The target was a YlxR family protein from Tepidiforma.

Target sequence: MRLVRAPDGHVRIDPTGRAAGRGAYLHPYRECWEKALRGGTIKHALKVTPAVDDLEALRAFGLALPAKEGDCV

Starting antibody Fv, numbered sequentially along each chain: VH: EVQLQQSGAELVKPGASVKLSCTASGFTITNTFMHWVKQRPEQGLEWIGRIFPSAGLTRYDPKFQGKATITADTSSNSAYLQVSSLTSEDTAVYYCARNNVETGIASYWGQGTSVTVSS VL: DIQMTQTTSSLSASLGDRVTISCRASQDVSTYLNWYQQKPDGTVKLLIYYASKLQSGVPSRFSGSGSGTDYSLTISNLEQEDVATYFCQQNNGGSDTFGGGTKLEIK

Predicted complex (target, then binder):
């Protein structure tokens, strides 16, 4: 799943992979998503401190993802 | 207070389509999962699918793939379920539900919309 | 897809009883298993989430247990208001499938 820092500076989920902005890829599994949100991975990859509302949206999305069947690679 | 208000009962003919609405108040649907659930008379709950409105991402139970279409309109704070090619098996109550964003579990439910498919 | 089975479709018990409702998943759901109550008027409420966590506002006589593929809802000290149908639901497989339900009646 691609995350993008949009031109307005917001971090969004980009399901098509075509949205304008700096992108990063994150495995669409609950554990992987939670790990990325706790660490500096998103901040480092996208070169932005995500807005509080953006982090809340990413967290809400991650909680409905399936459990990982293997390692986050 | 979080509320989901569903559209009124529908009486429809076989072969037609129906579009049901679910309007949220007390929260926005933009960055939440919205679900649709079917219940036939005297039967159990069947999960139809869900949408994450800001991403436009849907997922359907295989039984409803091609039968149901879930959409959302963030400007009206509403989710929609369209059921096509109606048969008597589509006669049911249809519920919408919203995830609690802290738990990720559907804990806010609408009152249901009754759909009757009759010739 | 993960299929959920509640082999008991209806159950009759007396006030004050302890009842247990069982639910089995076709594959491991890793405690991503929830319990819902549907009252006779159609009202649906979440009771238990993540197998054993009590939803806010739900009486403590409700409890959940289990792991892997086998889960249970226990109602102790049964009350008249507990007349309802109880559904398990998994949310571990990408689809959020329900069990067939167990209708609880009081003698």
């Amino acid at each position: 799943m691609r995350l993008v820092r949009a031109p307005d500076g917001h971090v969004r989920i980009d399901p098509t992979g075509r949205a304008a902005g700096r992108g990063a890829y994150l495995h669409p599994y609950r554990e992987c998503w939670e790990k990325a949100l706790r660490g500096g991975t998103i901040k480092h990859a996208l070169k932005v401190t995500p807005a509080v509302d953006d982090l809340e949206a990413l967290r809400a999305f991650g909680l409905a993802l399936p459990a990982k069947e293997g390692d986050c690679v | 207070e979080v509320q989901l208000q569903q559209s009124g009962a529908e009486l429809v003919k076989p072969g037609a389509s129906v579009k049901l609405s679910c309007t949220a108040s007390g929260f926005t649907i933009t960055n939440t999962f919205m679900h649709w659930v079917k219940q036939r008379p005297e039967q159990g709950l069947e999960w139809i699918g869900r949408i994450f409105p800001s991403a436009g991402l849907t997922r359907y139970d295989p039984k409803f793939q091609g039968k149901a279409t879930i959409t959302a309109d963030t400007s009206s704070n509403s989710a929609y379920l369209q059921v096509s090619s109606l048969t008597s098996e589509d006669t049911a109550v249809y519920y919408c539900a919203r995830n609690n964003v802290e738990t990720g579990i559907a804990s806010y439910w609408g009152q249901g919309t009754s759909v009757t498919v009759s010739s | 897809d993960i299929q959920m089975t509640q082999t008991t479709s209806s159950l009759s018990a007396s006030l004050g009883d302890r009842v247990t409702i069982s639910c089995r998943a076709s594959q491991d759901v890793s405690t991503y298993l929830n319990w819902y109550q549907q009252k006779p008027d159609g009202t649906v409420k979440l009771l238990i989430y993540y197998a054993s966590k009590l939803q806010s506002g739900v009486p403590s006589r409700f409890s959940g247990s289990g792991s892997g593929t086998d889960y249970s809802l226990t109602i102790s000290n049964l009350e008249q208001e507990d007349v309802a149908t109880y559904f398990c639901q998994q949310n571990n497989g990408g689809s959020d499938t329900f069990g067939g339900g167990t209708k609880l009646e009081i003698k």

All structures and changes in binding were computed, and none was measured.

## Trial 1

H:Phe52→Met replaced a CDR-H2 ring that packed against target Phe61 (H: and L: mark the binder's heavy and light chains; target residues have no prefix). Predicted affinity decreased, and the starting design remained the parent sequence. The variant could not be placed reliably on the target, perhaps because a flexible methionine substituted poorly for a flat ring.

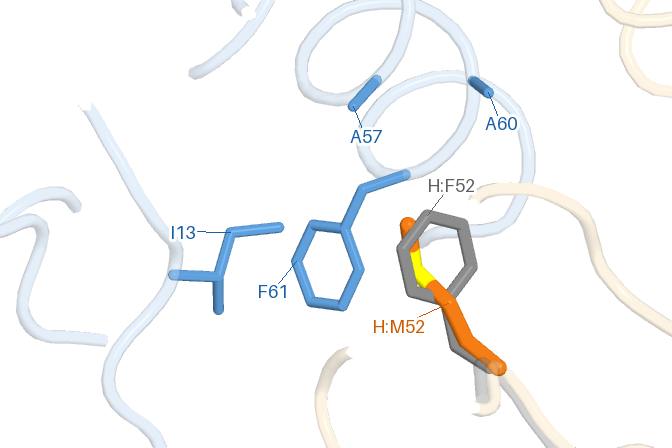
H:Phe52→Met near target Ile13, Ala57, Ala60 and Phe61, with the old side chain gray, the new one orange and target residues blue. In every panel, a dashed line is a polar contact in that particular model; the text goes by what most predictions agree on, which may be fewer bonds.

## Trial 2

H:Thr103→Lys in CDR-H3 was paired with L:Asn91→Asp in CDR-L3. The threonine had grazed Leu63, and the asparagine's backbone had hydrogen-bonded to Arg30. The pair ranked lower and was dropped. No dependable pose emerged, and the effects of the two new charges could not be separated.

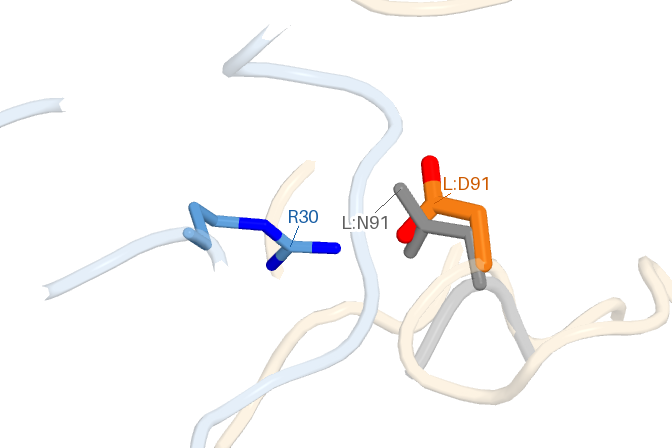
L:Asn91→Asp beside target Arg30, overlaid on the parent's pose.

## Trial 3

H:Thr103→Met changed only the threonine at the edge of Leu63. It underperformed in silico and was not kept. Its binding geometry was uncertain, but a longer, nonpolar side chain apparently gained nothing from the nearby leucine.

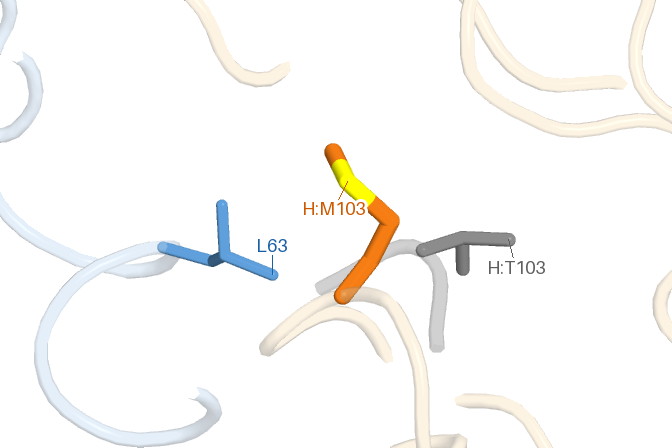
H:Thr103→Met beside target Leu63.

## Trial 4

H:Thr103→Ala shortened the same lightly contacting side chain. This was computed to be unfavorable, leaving the parent sequence unchanged. Again the pose was unresolved. With both longer and shorter replacements losing, threonine's hydroxyl or branching may have helped shape the loop.

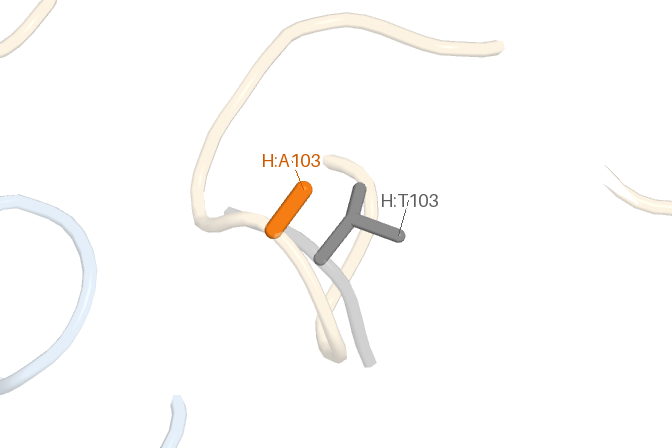
H:Thr103→Ala, with no target residue near enough to show.

## Trial 5

H:Asn99→Lys in CDR-H3 accompanied L:Tyr32→His in CDR-L1. The asparagine had brushed Ala64, while the tyrosine had both packed against and hydrogen-bonded to Arg30. The combination was expected to reduce affinity and was discarded. No trustworthy complex was obtained. Disturbing the Arg30 contact and adding a charge near nonpolar Ala64 were both plausible costs.

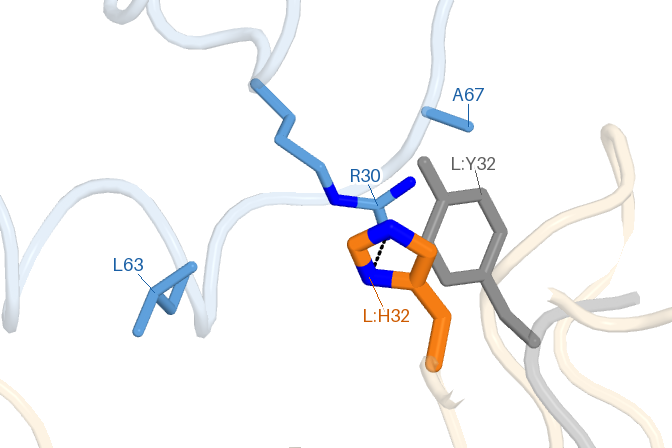
L:Tyr32→His with target Arg30, Leu63 and Ala67.

## Trial 6

H:Gly104→Ile and L:Tyr32→Ile replaced a CDR-H3 glycine in marginal contact with Leu63 and the tyrosine that held Arg30. The variant ranked below the parent sequence and was set aside. Its placement was unreliable. Isoleucine offers neither glycine's backbone freedom nor tyrosine's hydroxyl, so either mutation could have been responsible.

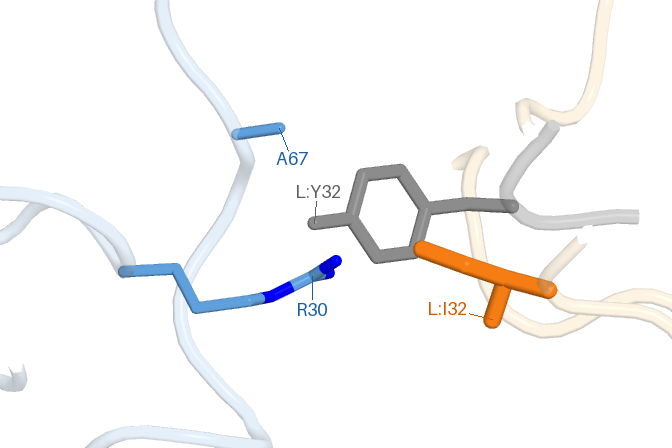
L:Tyr32→Ile with target Arg30 and Ala67.

## Trial 7

H:Gly104→Val was combined with L:Asn92→Trp in CDR-L3. Both original residues had made only faint contacts, the glycine with Leu63 and the asparagine with Arg30, Pro66 and Ala67. Predicted affinity fell, and neither mutation was retained. Added bulk may have crowded either loop, though there was no convincing pose to show it.

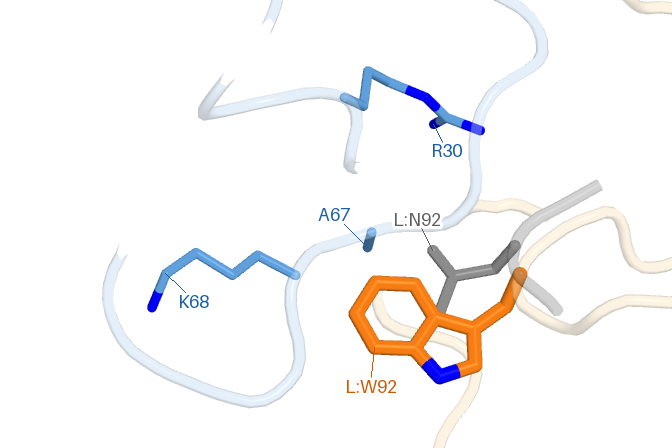
L:Asn92→Trp overlaid on the parent's pose, near target Arg30, Ala67 and Lys68.

## Trial 8

H:Leu57→Phe altered a CDR-H2 residue resting on Pro15 and Phe61. Predicted affinity increased greatly, and the variant became the parent sequence. The phenylalanine kept both contacts and also reached Met1. Its broader ring probably covered this hydrophobic patch more fully than leucine had.

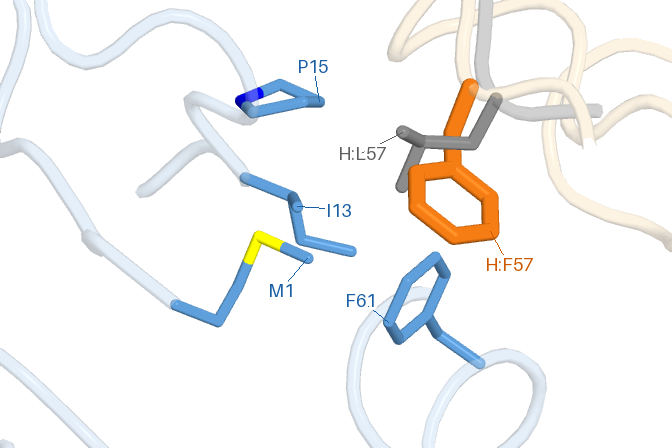
H:Leu57→Phe among target Met1, Ile13, Pro15 and Phe61.

## Trial 9

L:Gly93→Ser added a side chain where CDR-L3 skimmed Pro66. It underperformed the new parent sequence in silico and was dropped. The serine packed against Pro66, so the contacts did not explain the loss. The loop may have depended on glycine's flexibility.

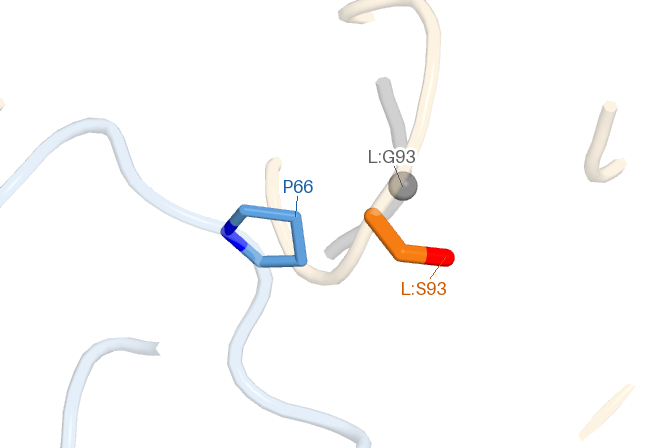
L:Gly93→Ser beside target Pro66.

## Trial 10

H:Glu102→Phe replaced a CDR-H3 acid that scarcely met Leu63. The mutation was computed to be strongly unfavorable and was rejected. The ring engaged Leu63 no more closely, although elsewhere L:Tyr32 gained a hydrogen bond to Glu31. Exposing a hydrophobic group in place of a solvated charge was one possible cause.

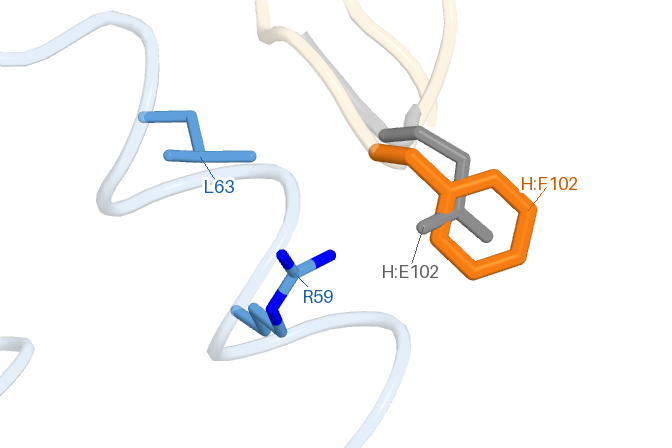
H:Glu102→Phe with target Arg59 and Leu63.

## Trial 11

L:Tyr32→Ser came with L:Gly94→Glu in CDR-L3. In the parent sequence, the tyrosine lay against Arg30 and Ala67, and the glycine had no persistent target contact. The pair was expected to enhance affinity, and both mutations were carried forward.

L:Ser32 hydrogen-bonded to Arg30, L:Tyr50 now packed against that arginine, and L:Glu94 found no steady partner. The small hydroxyl side chain may have let Arg30 settle more comfortably, but neither mutation was tested alone.

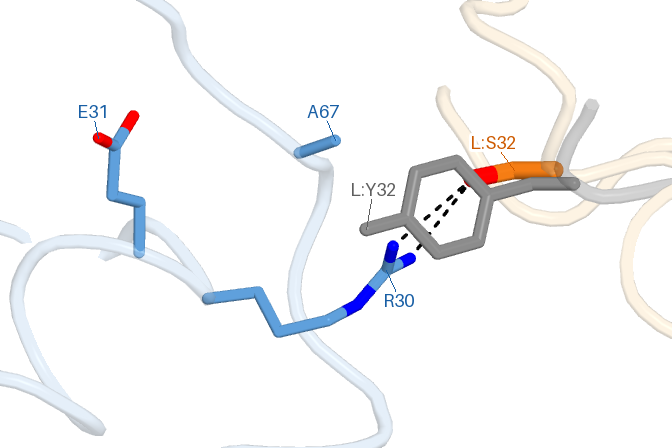
L:Tyr32→Ser with target Arg30, Glu31 and Ala67.

## Trial 12

H:Phe33→Leu changed a CDR-H1 ring seated on the helical residues Phe61 and Ala64. The variant ranked far lower and was not kept. Leucine retained Ala64 but lost Phe61, suggesting that the aromatic contact mattered.

Elsewhere, H:Val101 left Ala60 and L:Tyr50 left Arg30, while H:Phe52 reached Ile13 and the L:Asn91 backbone bonded to Arg30. L:Asn92 switched from its side chain to its backbone in bonding to Ala67. These rearrangements apparently did not compensate.

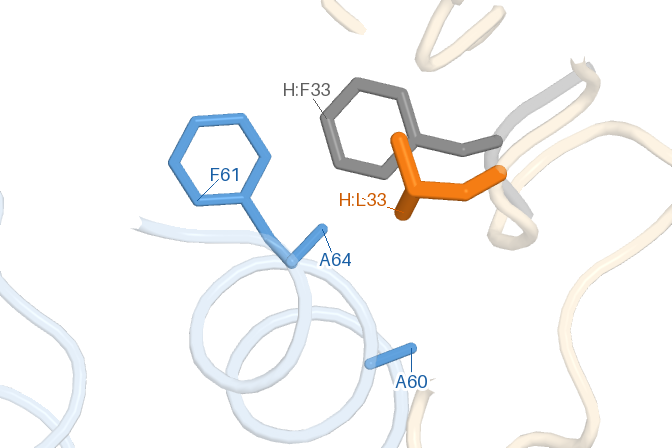
H:Phe33→Leu with target Ala60, Phe61 and Ala64.

## Trial 13

L:Asn92→Tyr replaced a side chain that by then hydrogen-bonded to the Ala67 backbone. The variant outperformed in silico and became the parent sequence. Tyrosine packed against Ala67 and formed a backbone-to-backbone hydrogen bond with it. H:Arg50 gained packing on Ala64 and the L:Asn91 backbone bonded to Arg30, while L:Tyr50 lost its Arg30 contact.

The ring probably added contact surface while the backbone preserved a polar link. Tryptophan's loss in trial 7 might have reflected its size, its partner mutation or the earlier parent sequence.

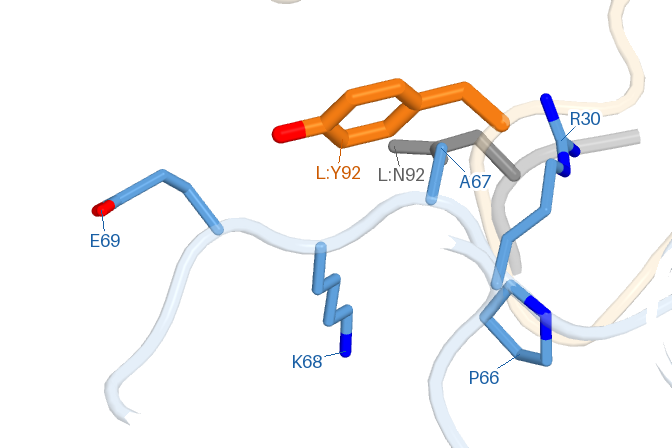
L:Asn92→Tyr with target Arg30 and Pro66 through Glu69.

## Trial 14

H:Phe52→Leu was paired with H:Asn99→Glu. The ring now spanned Ala57, Ala60 and Phe61, whereas the asparagine only brushed Ala64. Predicted affinity decreased sharply, and the pair was discarded. No credible binding mode was found. Losing the ring was a likely cost, consistent with trial 1, but the added charge could also have contributed.

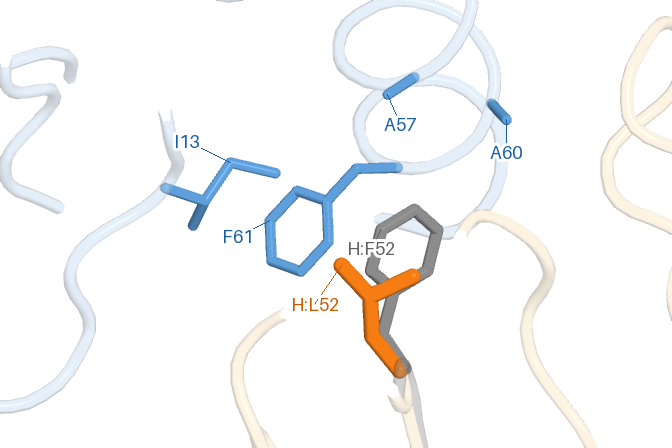
H:Phe52→Leu overlaid on the parent's pose, with target Ile13, Ala57, Ala60 and Phe61.

## Trial 15

H:Phe57→Val and H:Glu102→Met replaced the ring covering Met1, Pro15 and Phe61 and the acid bordering Leu63. The variant ranked much lower and was dropped. Valine kept Pro15 and Phe61 but fell short of Met1, and methionine still only grazed Leu63. This fitted trial 8, although trial 10 suggested that removing H:Glu102 could also be costly.

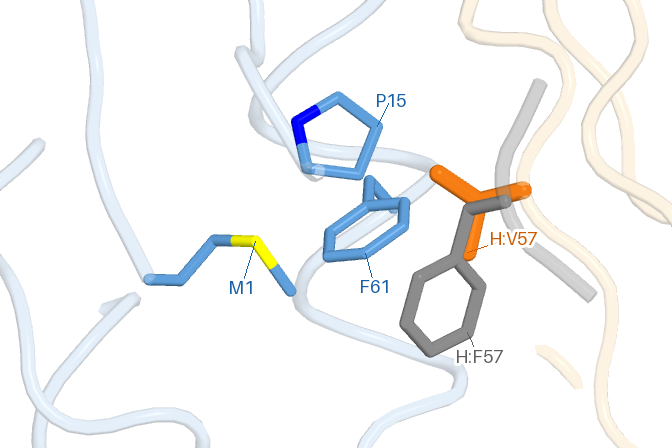
H:Phe57→Val with target Met1, Pro15 and Phe61.

## Final design

The best design carried H:Leu57→Phe, L:Tyr32→Ser, L:Asn92→Tyr and L:Gly94→Glu. Its predicted affinity was far higher than that of the starting design, and its interface was modelled with confidence.

Final sequence: VH: EVQLQQSGAELVKPGASVKLSCTASGFTITNTFMHWVKQRPEQGLEWIGRIFPSAGFTRYDPKFQGKATITADTSSNSAYLQVSSLTSEDTAVYYCARNNVETGIASYWGQGTSVTVSS VL: DIQMTQTTSSLSASLGDRVTISCRASQDVSTSLNWYQQKPDGTVKLLIYYASKLQSGVPSRFSGSGSGTDYSLTISNLEQEDVATYFCQQNYGESDTFGGGTKLEIK

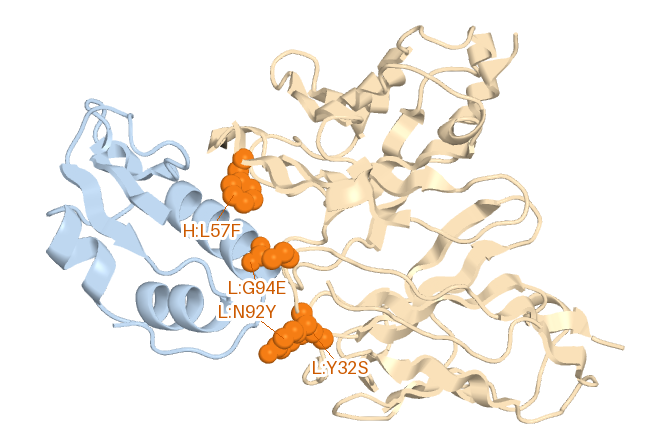
The final complex, with the target pale blue, the binder pale orange and the mutated side chains as orange spheres.

## What the predictions favored

The predictions favored aromatic rings around target Phe61. H:Phe33 and H:Phe52 lay on the alanine-rich helical face, and H:Phe57 extended the cluster to Pro15 and Met1. Around them, H:Asn31 met Ala57, H:Ala55 met Ile13 and Pro15, H:Val101 met Ala60, and H:Arg50 hydrogen-bonded to the Ala64 backbone, though these supporting positions were never varied.

On the light chain, the favored arrangement gave Arg30 hydrogen bonds from a small polar L:Ser32 and the L:Asn91 backbone, with aromatic L:Tyr92 against Ala67. L:Glu94 packed against Pro66 in the final model, but its own contribution was unknown.

The predictions argued against aliphatic replacements for the heavy-chain rings. They also favored leaving H:Glu102, H:Thr103 and L:Gly93 alone, and less certainly H:Asn99 and H:Gly104, which were changed only in pairs. Sparse contact with the target did not make a loop residue safe to replace.